Target, a sigma-70 family RNA polymerase sigma factor: MGNKRMNISDFTKSEIEVLESECNFTPDENELFLLRAQNFTLEQSAERMNISSKTAYRINIKIKNKIRKVIFKSCP

Starting binder, a nanobody (VHH): QVQLVEYGGGSVQAGGYLRLSCVASGSTISSYVMGWYRQAPGKERELVASIFGPSITEYADSVKGRFTISRDNAKNTVYLQMNSLKPEDTAVYYCAAYLLSRGRKFYWGQGTQVTVSS

Folding the sequences together gives this model.
């Protein structure tokens, strides 16, 4: 069973740039994504964005779903 | 650039299991998205499973709960454990690799036949 959580801080700079351009993030999603890429925790990110922990959690799920769609391609 | 060779294909009865291996050379697989695809006669090649990094995985709905993708970076190898095999799993299975950054180019193995008889 290889179902482990995605850690956004593990992406390289060039991968972050690809994901930012391809994932079609909303402004809140993009802000959270970049904070997580810089290794801020979800709680630290929520505080910096002046949003609740619950809101940050929901945005983080949307980010991870969009990232999965970009990473995993149906090939011809 | 990376070269990929699949091993472990064969014939098995329905309900059985097989383990496929994909051995890579020419580059380490650690920065690639690695995947298994399959193509049955007359059908399009479809994603079966893929893995990025140590544990970020994706599976086709038709194989969830039955197939497991894994990687061993020390051996430069990706595996597909196929359990509870069904006749509809019959196909040529291909290993593939691509880089996420700038990665539109897929590198493919030659494929290995899996045949599941009822």
């Amino acid at each position: 069973m290889g179902n482990k959580r995605m850690n956004i801080s593990d992406f390289t700079k060039s991968e972050i740039e690809v994901l930012e351009s391809e994932c079609n993030f909303t402004p809140d999603e993009n802000e959270l994504f970049l904070l997580r890429a810089q290794n801020f925790t979800l709680e630290q990110s929520a505080e910096r964005m002046n949003i609740s922990s619950k809101t940050a959690y929901r945005i983080n799920i949307k980010i991870k779903n969009k990232i999965r769609k970009v990473i995993f391609k149906s090939c011809p | 650039q990376v070269q990929l060779v699949e091993y472990g294909g064969g014939s098995v009865q329905a309900g059985g299991y097989l383990r496929l291996s994909c051995v890579a050379s020419g580059s380490t697989i650690s920065s690639y998205v690695m995947g298994w695809y399959r193509q049955a006669p007359g059908k399009e090649r479809e994603l079966v499973a893929s893995i990025f990094g140590p544990s970020i995985t994706e599976y086709a709905d038709s194989v969830k709960g039955r197939f497991t993708i894994s990687r061993d970076n020390a051996k430069n190898t990706v595996y597909l454990q196929m359990n509870s095999l069904k006749p509809e799993d019959t196909a040529v299975y291909y290993c593939a690799a691509y880089l996420l950054s700038r990665g539109r180019k897929f590198y493919w193995g030659q494929g290995t036949q899996v045949t599941v008889s009822s």

The site combined two helical stretches of the target with loops near both ends of its chain. At its center, target I71 and F72 formed a hydrophobic patch, with M6 and F11 alongside and the charged E15, R68 and K73 around it. Numbering runs sequentially along each chain and follows no antibody scheme. All structures and all gains or losses in binding were computed, and none was checked by experiment.

In the starting model, binder V33 in CDR1 and S50, F52, I56 and E58 in CDR2 gathered around target F72, while binder T57 and E58 engaged target R68. In CDR3, Y98, L100 and F106 covered the target's I71 to K73 segment, and R104 sat near the like charge of target K73. Framework residues Y37 and W108 met target C75. Each round mutated the working design, meaning the best binder up to that point.

Round 1 made T57I in CDR2, and the variant ranked worse than the starting design. Binder T57 had formed a hydrogen bond to target R68 through its backbone. Isoleucine could in principle keep that bond, though it replaces the threonine hydroxyl with extra hydrocarbon. The variant could not be placed reliably on the target, so the contacts did not explain the loss. T57 stayed.

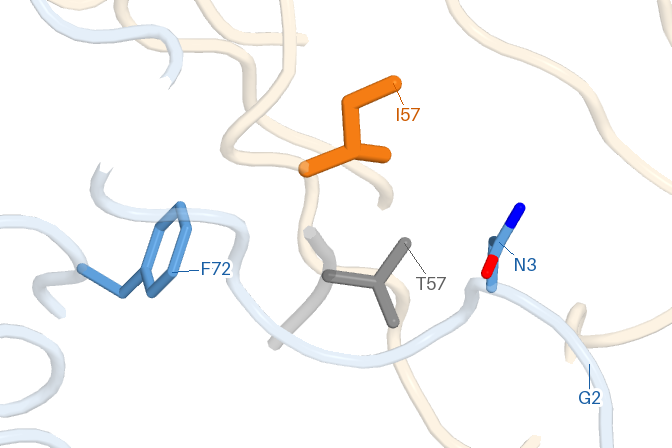
Binder T57I near target G2, N3 and F72, with the old side chain in gray, the new one in orange and target residues in blue. Dashes in these pictures mark polar contacts in a single prediction; the text goes by what most predictions agree on, which may be fewer bonds.

Round 2 paired S55T in CDR2 with F106L in CDR3, and predicted affinity decreased. Binder S55 had made no lasting contact with the target, whereas F106 had rested against target K73. Both mutations were chemically modest, one adding a methyl group and the other trading a ring for a branched chain. With no dependable model of the new complex, neither could be singled out as the cause, and both were dropped.

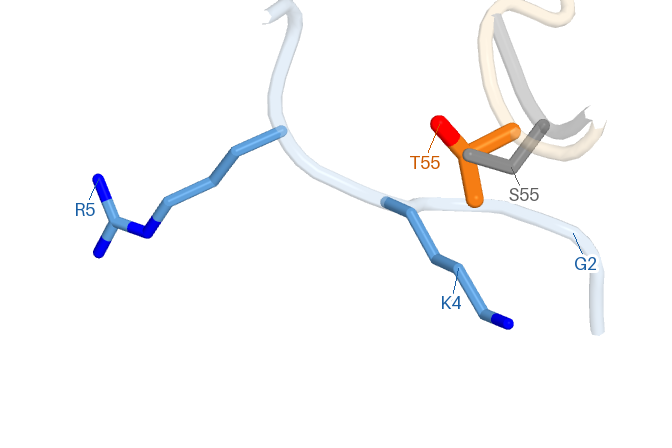
Binder S55T, overlaid on the earlier design's pose, with target G2, K4 and R5.

In round 3, L100Y in CDR3 ranked worse than the working design. Binder L100 had lain against target I71, a pairing of two aliphatic side chains. Tyrosine is longer, more rigid and polar at its tip, and may have fitted that spot poorly. This remained an inference, because the variant's position on the target was uncertain. Leucine was retained.

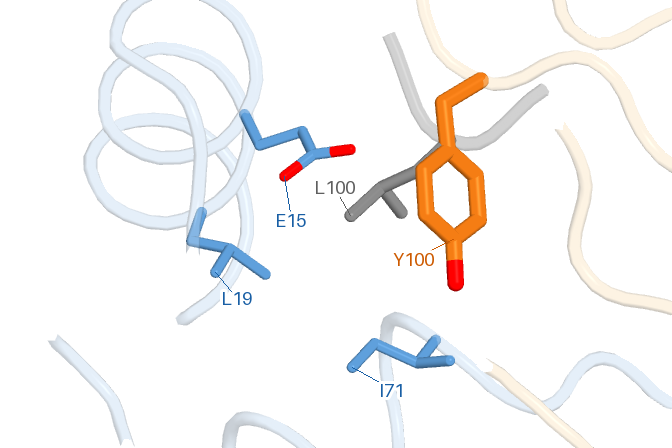
Binder L100Y, superposed on the earlier pose, beside target E15, L19 and I71.

Round 4 combined F52D and S55T, both in CDR2, and ranked far worse. Binder F52 had packed against target F11, E15, I71 and F72, while S55 had no steady partner. No trustworthy pose emerged for the variant. Aspartate would have removed the ring from a largely hydrophobic surface and put a negative charge near target E15, a plausible reason for the large drop, although its effect was not separated from that of S55T. Neither mutation was kept.

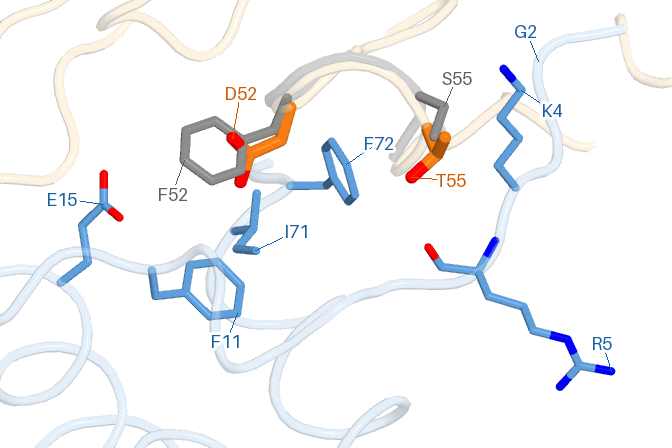
Binder F52D and S55T, laid onto the earlier pose, with target G2, K4, R5, F11, E15, I71 and F72.

S50V and E58Y, both in CDR2, were tested in round 5 and together decreased predicted affinity. Both original side chains had touched target F72, and binder E58 had also formed a salt bridge with target R68. Tyrosine cannot supply that charge pairing, and valine needs more room than serine. Either could have mattered, but the new complex was modelled too uncertainly to tell. The starting sequence remained the working design.

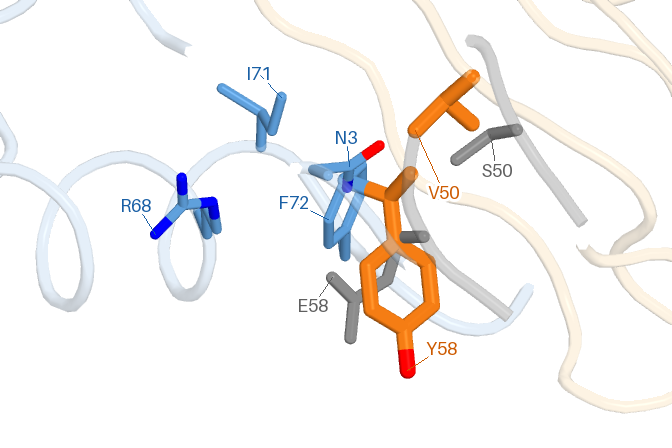
Binder E58Y and S50V with target N3, R68, I71 and F72.

Round 6 introduced Y98D in CDR3, which ranked worse. Binder Y98 had hydrogen bonded to the backbone of target I71 and K73 and had packed against K73. The variant had no well-defined placement. Aspartate is much shorter than tyrosine and costly to bury, so it probably could not fill the ring's place along this stretch of the target. The mutation was discarded.

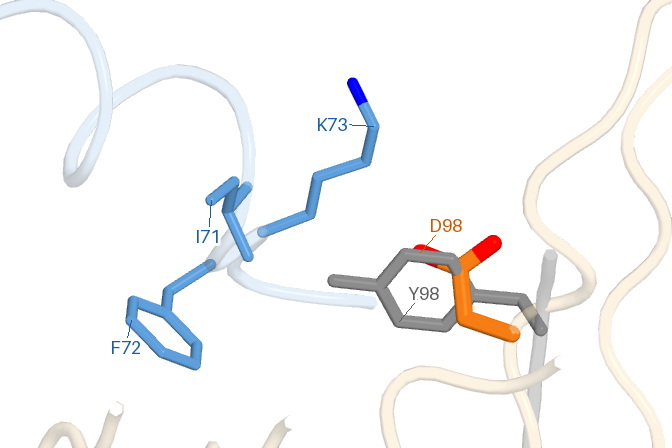
Binder Y98D, overlaid on the earlier pose, next to target I71, F72 and K73.

Round 7 tried F52T, and predicted affinity was essentially unchanged. Binder T52 still touched target I71 and F72 but no longer reached F11 or E15. That such a small residue could stand in for phenylalanine suggested that the ring's additional contacts brought little net benefit, perhaps because a nonpolar ring is an indifferent partner for the carboxylate of target E15. The working design kept F52.

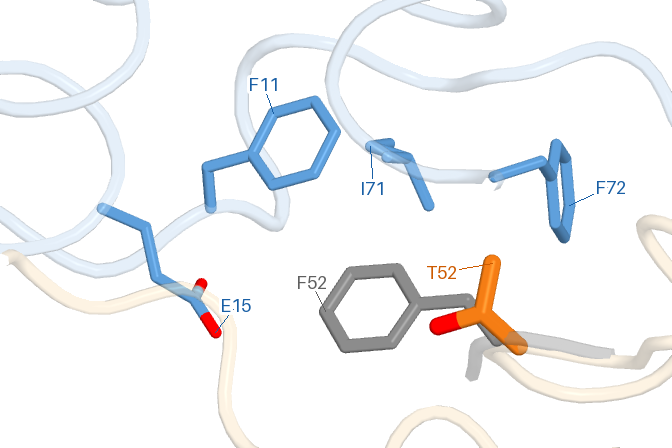
Binder F52T among target F11, E15, I71 and F72.

In round 8, F52Y ranked better than the working design. Binder Y52 preserved the packing against target F11, I71 and F72, and its hydroxyl formed a hydrogen bond to target E15, which phenylalanine had merely touched. The gain likely came from serving both parts of this surface, with a ring for the hydrophobic residues and a polar tip for the acid. F52Y was carried forward.

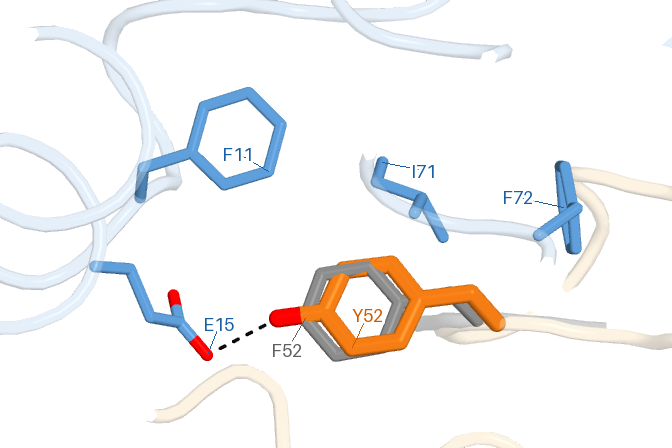
Binder F52Y with target F11, E15, I71 and F72.

Round 9 made F106A in CDR3, and predicted affinity increased. In the working design, binder F106 had contacted target K73 and P76, and alanine kept only the contact with P76. The contacts alone did not explain why less packing should help. One possibility was that the bulky ring had crowded the target's C-terminal loop. F106A joined F52Y in the working design.

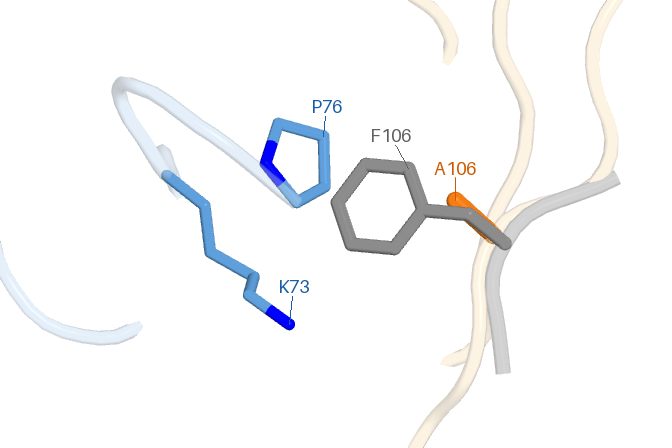
Binder F106A beside target K73 and P76.

Y52V, the mutation in round 10, ranked worse. Valine held on to target I71 and F72 but lost the packing on target F11 and the hydrogen bond to E15. The binder also shifted on the target, and CDR3 gave up contacts it had made in the working design: L100 left target V18 and L19, and R104 lost a salt bridge with target E22. A side chain that reached target E15 may therefore have helped seat the binder along that helix. Y52 was retained.

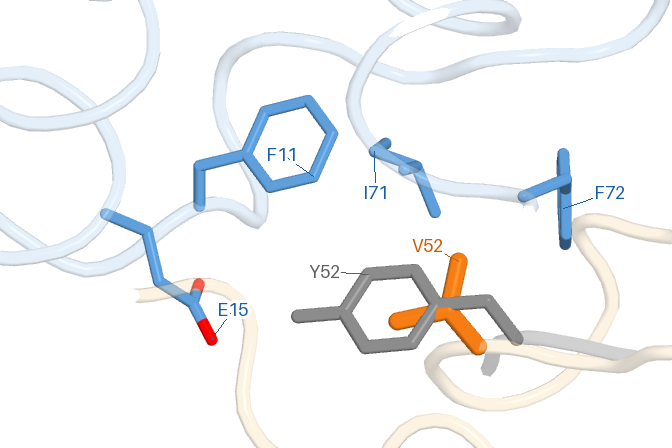
Binder Y52V facing target F11, E15, I71 and F72.

Round 11 tested Y98M, and predicted affinity decreased. Binder Y98 had bonded to the backbone of target I71 and K73 and rested on P76, whereas methionine lay against target C75. Elsewhere, binder Y52 lost target F72, binder L100 lost target L19, and binder A106 moved from target P76 to C75. A new hydrogen bond from binder R104 to the backbone of target I71 evidently did not compensate. A flexible chain seemed to support this loop less well than a flat ring, and Y98 stayed.

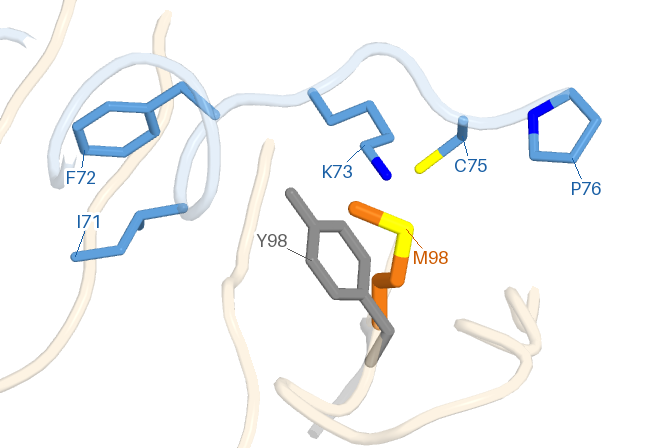
Binder Y98M with target I71, F72, K73, C75 and P76.

Round 12 combined T57S with Y98W, and the pair ranked far worse. Binder S57 only grazed target G2, K4 and R68, without threonine's backbone hydrogen bond to R68. Binder W98 gave up the bonds to target I71 and K73, bonding instead to target S74 and packing along S74 to P76. The pose moved, bringing binder Y52, P54 and I56 against target L19, D10 and F11, respectively. Binder V33 and Y52 came away from target F72, and Y52 lost its bond to target E15. The larger ring may have pulled the binder off the central patch, but T57S could also have contributed. Both were dropped.

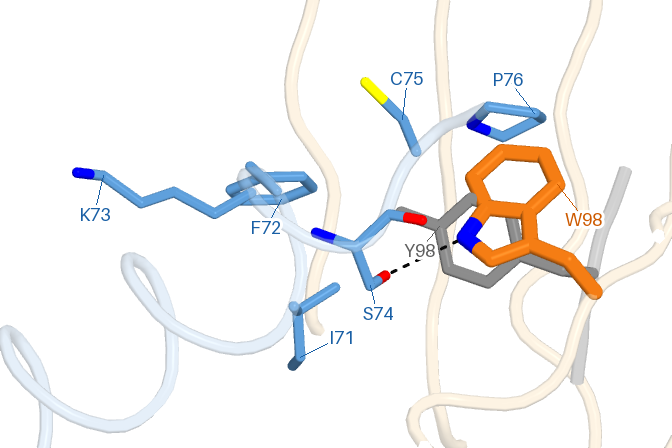
Binder Y98W along target I71, F72, K73, S74, C75 and P76.

Round 13 made Y52K in CDR2 together with S101E in CDR3, and the variant ranked better. Binder K52 packed against target F11, I71 and F72 as tyrosine had, and replaced the hydrogen bond to target E15 with a salt bridge. Lysine suits such a surface because its methylene chain can lie across hydrophobic residues while its amine reaches an acid. Binder position 101 only brushed target V18, before and after. The contacts pointed to K52 as the likelier source of the gain, though neither mutation was tested alone. Both entered the working design.

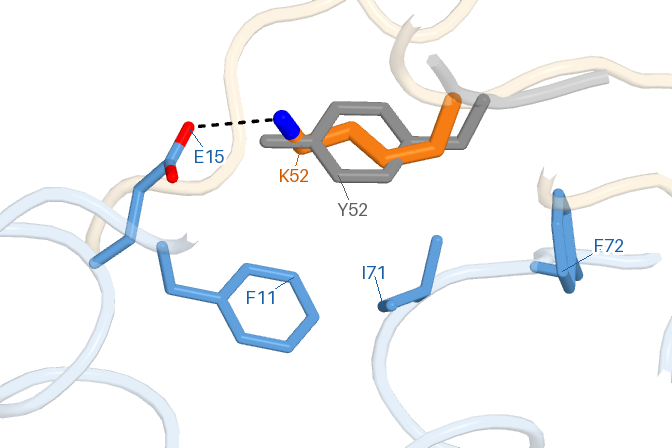
Binder Y52K among target F11, E15, I71 and F72.

With G53R in round 14, predicted affinity decreased. Binder G53, in CDR2, had no consistent contact with the target. Arginine formed hydrogen bonds to the backbone of target N7 and D10 and packed on D10, but the neighboring binder K52 lost its packing against target F11, I71 and F72. The new contacts at the edge of the site appeared to cost more valuable ones at its center. Glycine was kept.

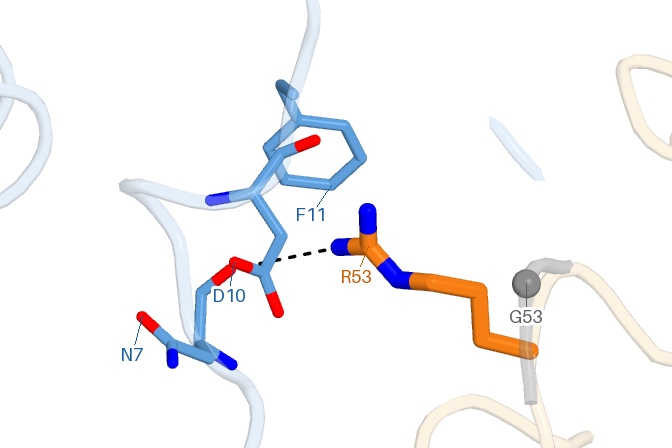
Binder G53R near target N7, D10 and F11.

Round 15 paired G53R with E101T and ranked far worse than the working design. Neither original residue had been closely engaged, with binder G53 lacking a steady partner and E101 just skimming target V18. The drop was larger than for G53R alone, hinting that position 101 mattered more than its light contact implied, at least alongside R53. The variant could not be positioned with confidence, so the reason stayed unknown. Both mutations were set aside.

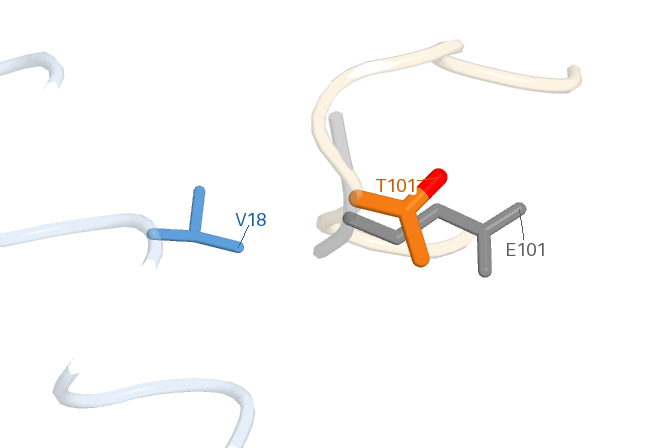
Binder E101T, superposed on the earlier pose, with target V18.

In round 16, K52L decreased predicted affinity sharply. Leucine touched only target I71, losing the salt bridge to target E15 along with the packing on F11 and F72. Binder V33 also lost its contact with target I71. Hydrophobicity alone thus seemed insufficient at position 52, where leucine offered neither the reach nor the charge of lysine. The working design kept K52.

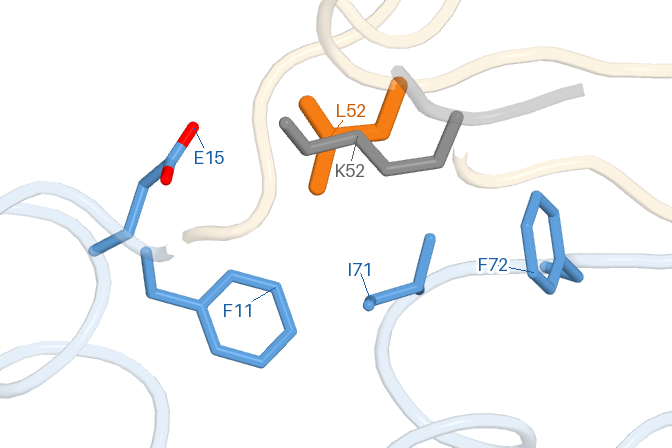
Binder K52L with target F11, E15, I71 and F72.

Round 17 tried K52N, which ranked worse. Asparagine stayed against target I71 and F72 but reached neither F11 nor E15, suggesting that a polar group helped here only on a long enough side chain. Contacts with the target's C-terminal loop also changed. Binder Y37 and Y98 lost their hydrogen bonds to the backbone of target K73 and packed on target C75, with Y37 leaving target P76, while binder R104 gained a bond to target S74. The mutation was not adopted.

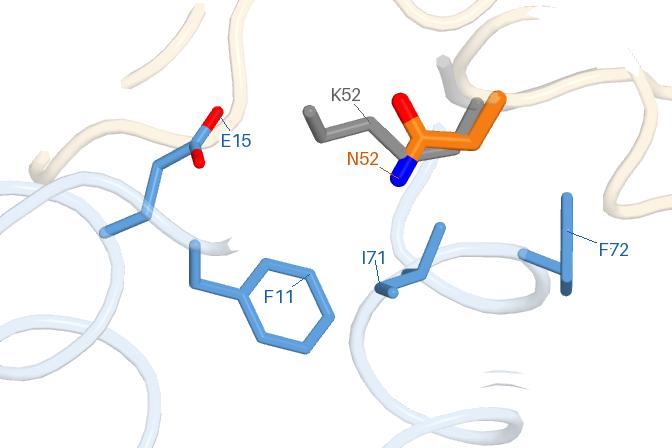
Binder K52N facing target F11, E15, I71 and F72.

S55F and L100H came together in round 18, and the variant ranked far worse. Binder S55 still had no stable contact, but L100 in the working design was nestled against target E15, V18, L19 and I71. Histidine would have brought a polar ring to that mostly aliphatic surface, and phenylalanine would have added considerable bulk to CDR2. No reliable structure was obtained, and the loss could not be divided between them. Neither was carried forward.

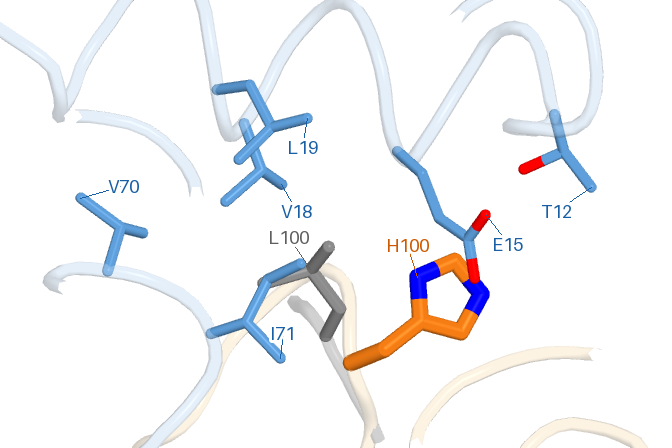
Binder L100H, laid onto the earlier pose, with target T12, E15, V18, L19, V70 and I71.

Round 19 made Y98F, which ranked about level with the working design. Binder F98 kept the packing on target P76 but lost that on K73, as well as the hydrogen bonds to the target backbone. Binder Y37 and W108 gained contact with target C75, and binder R104 with target P76. Meanwhile binder Y37 let go of target K73 and P76, and binder V33 of target F72. Set beside the other substitutions at 98, this suggested that the six-membered ring mattered more than its hydroxyl, although the new contacts may have offset the missing bonds. Y98 remained.

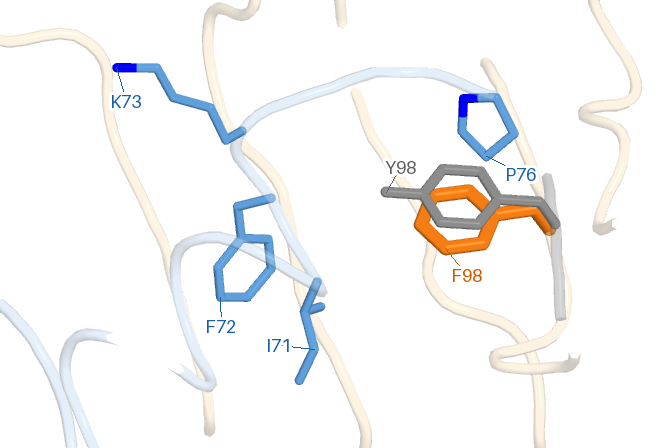
Binder Y98F beside target I71, F72, K73 and P76.

The best design overall was the one from round 13. It differed from the start by F52K, S101E and F106A, ranked far better than the start, and had a confidently predicted interface.

Final sequence: QVQLVEYGGGSVQAGGYLRLSCVASGSTISSYVMGWYRQAPGKERELVASIKGPSITEYADSVKGRFTISRDNAKNTVYLQMNSLKPEDTAVYYCAAYLLERGRKAYWGQGTQVTVSS

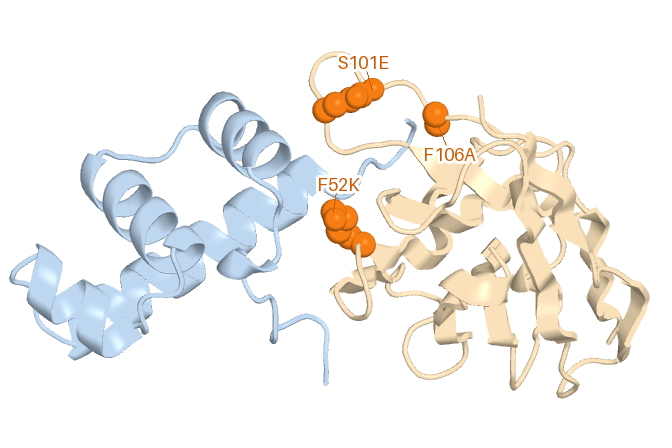
The whole final complex, with the target in pale blue, the binder in pale orange and the side chains that differ from the start as orange spheres.

Taken together, the predictions favored a binder that covered target I71 and F72 and paired with the charges around them. In the final model, binder V33, S50, K52, I56 and E58 enclosed target F72, and salt bridges joined binder K52, E58 and R104 to target E15, R68 and E22, respectively. Binder position 52 did best with a long side chain that crossed the hydrophobic patch and offered target E15 a hydrogen bond donor or positive charge: tyrosine or, in the company of E101, lysine. In CDR3, the predictions favored tyrosine or phenylalanine at 98 along the target's C-terminal loop, leucine at 100 against target V18, L19 and I71, and a small alanine at 106, which shared target P76 with framework Y37 and W108.

The predictions argued against giving up the link to target E15 for valine, leucine or asparagine at binder position 52. They also disfavored arginine at 53, isoleucine at 57, aspartate or methionine at 98, and tyrosine at 100. Aspartate at 52, tyrosine at 58, tryptophan at 98 and histidine at 100 looked unfavorable as well, though each was seen only with a second mutation. Extra contacts at the rim were not favored when they came at the expense of packing on target I71 and F72.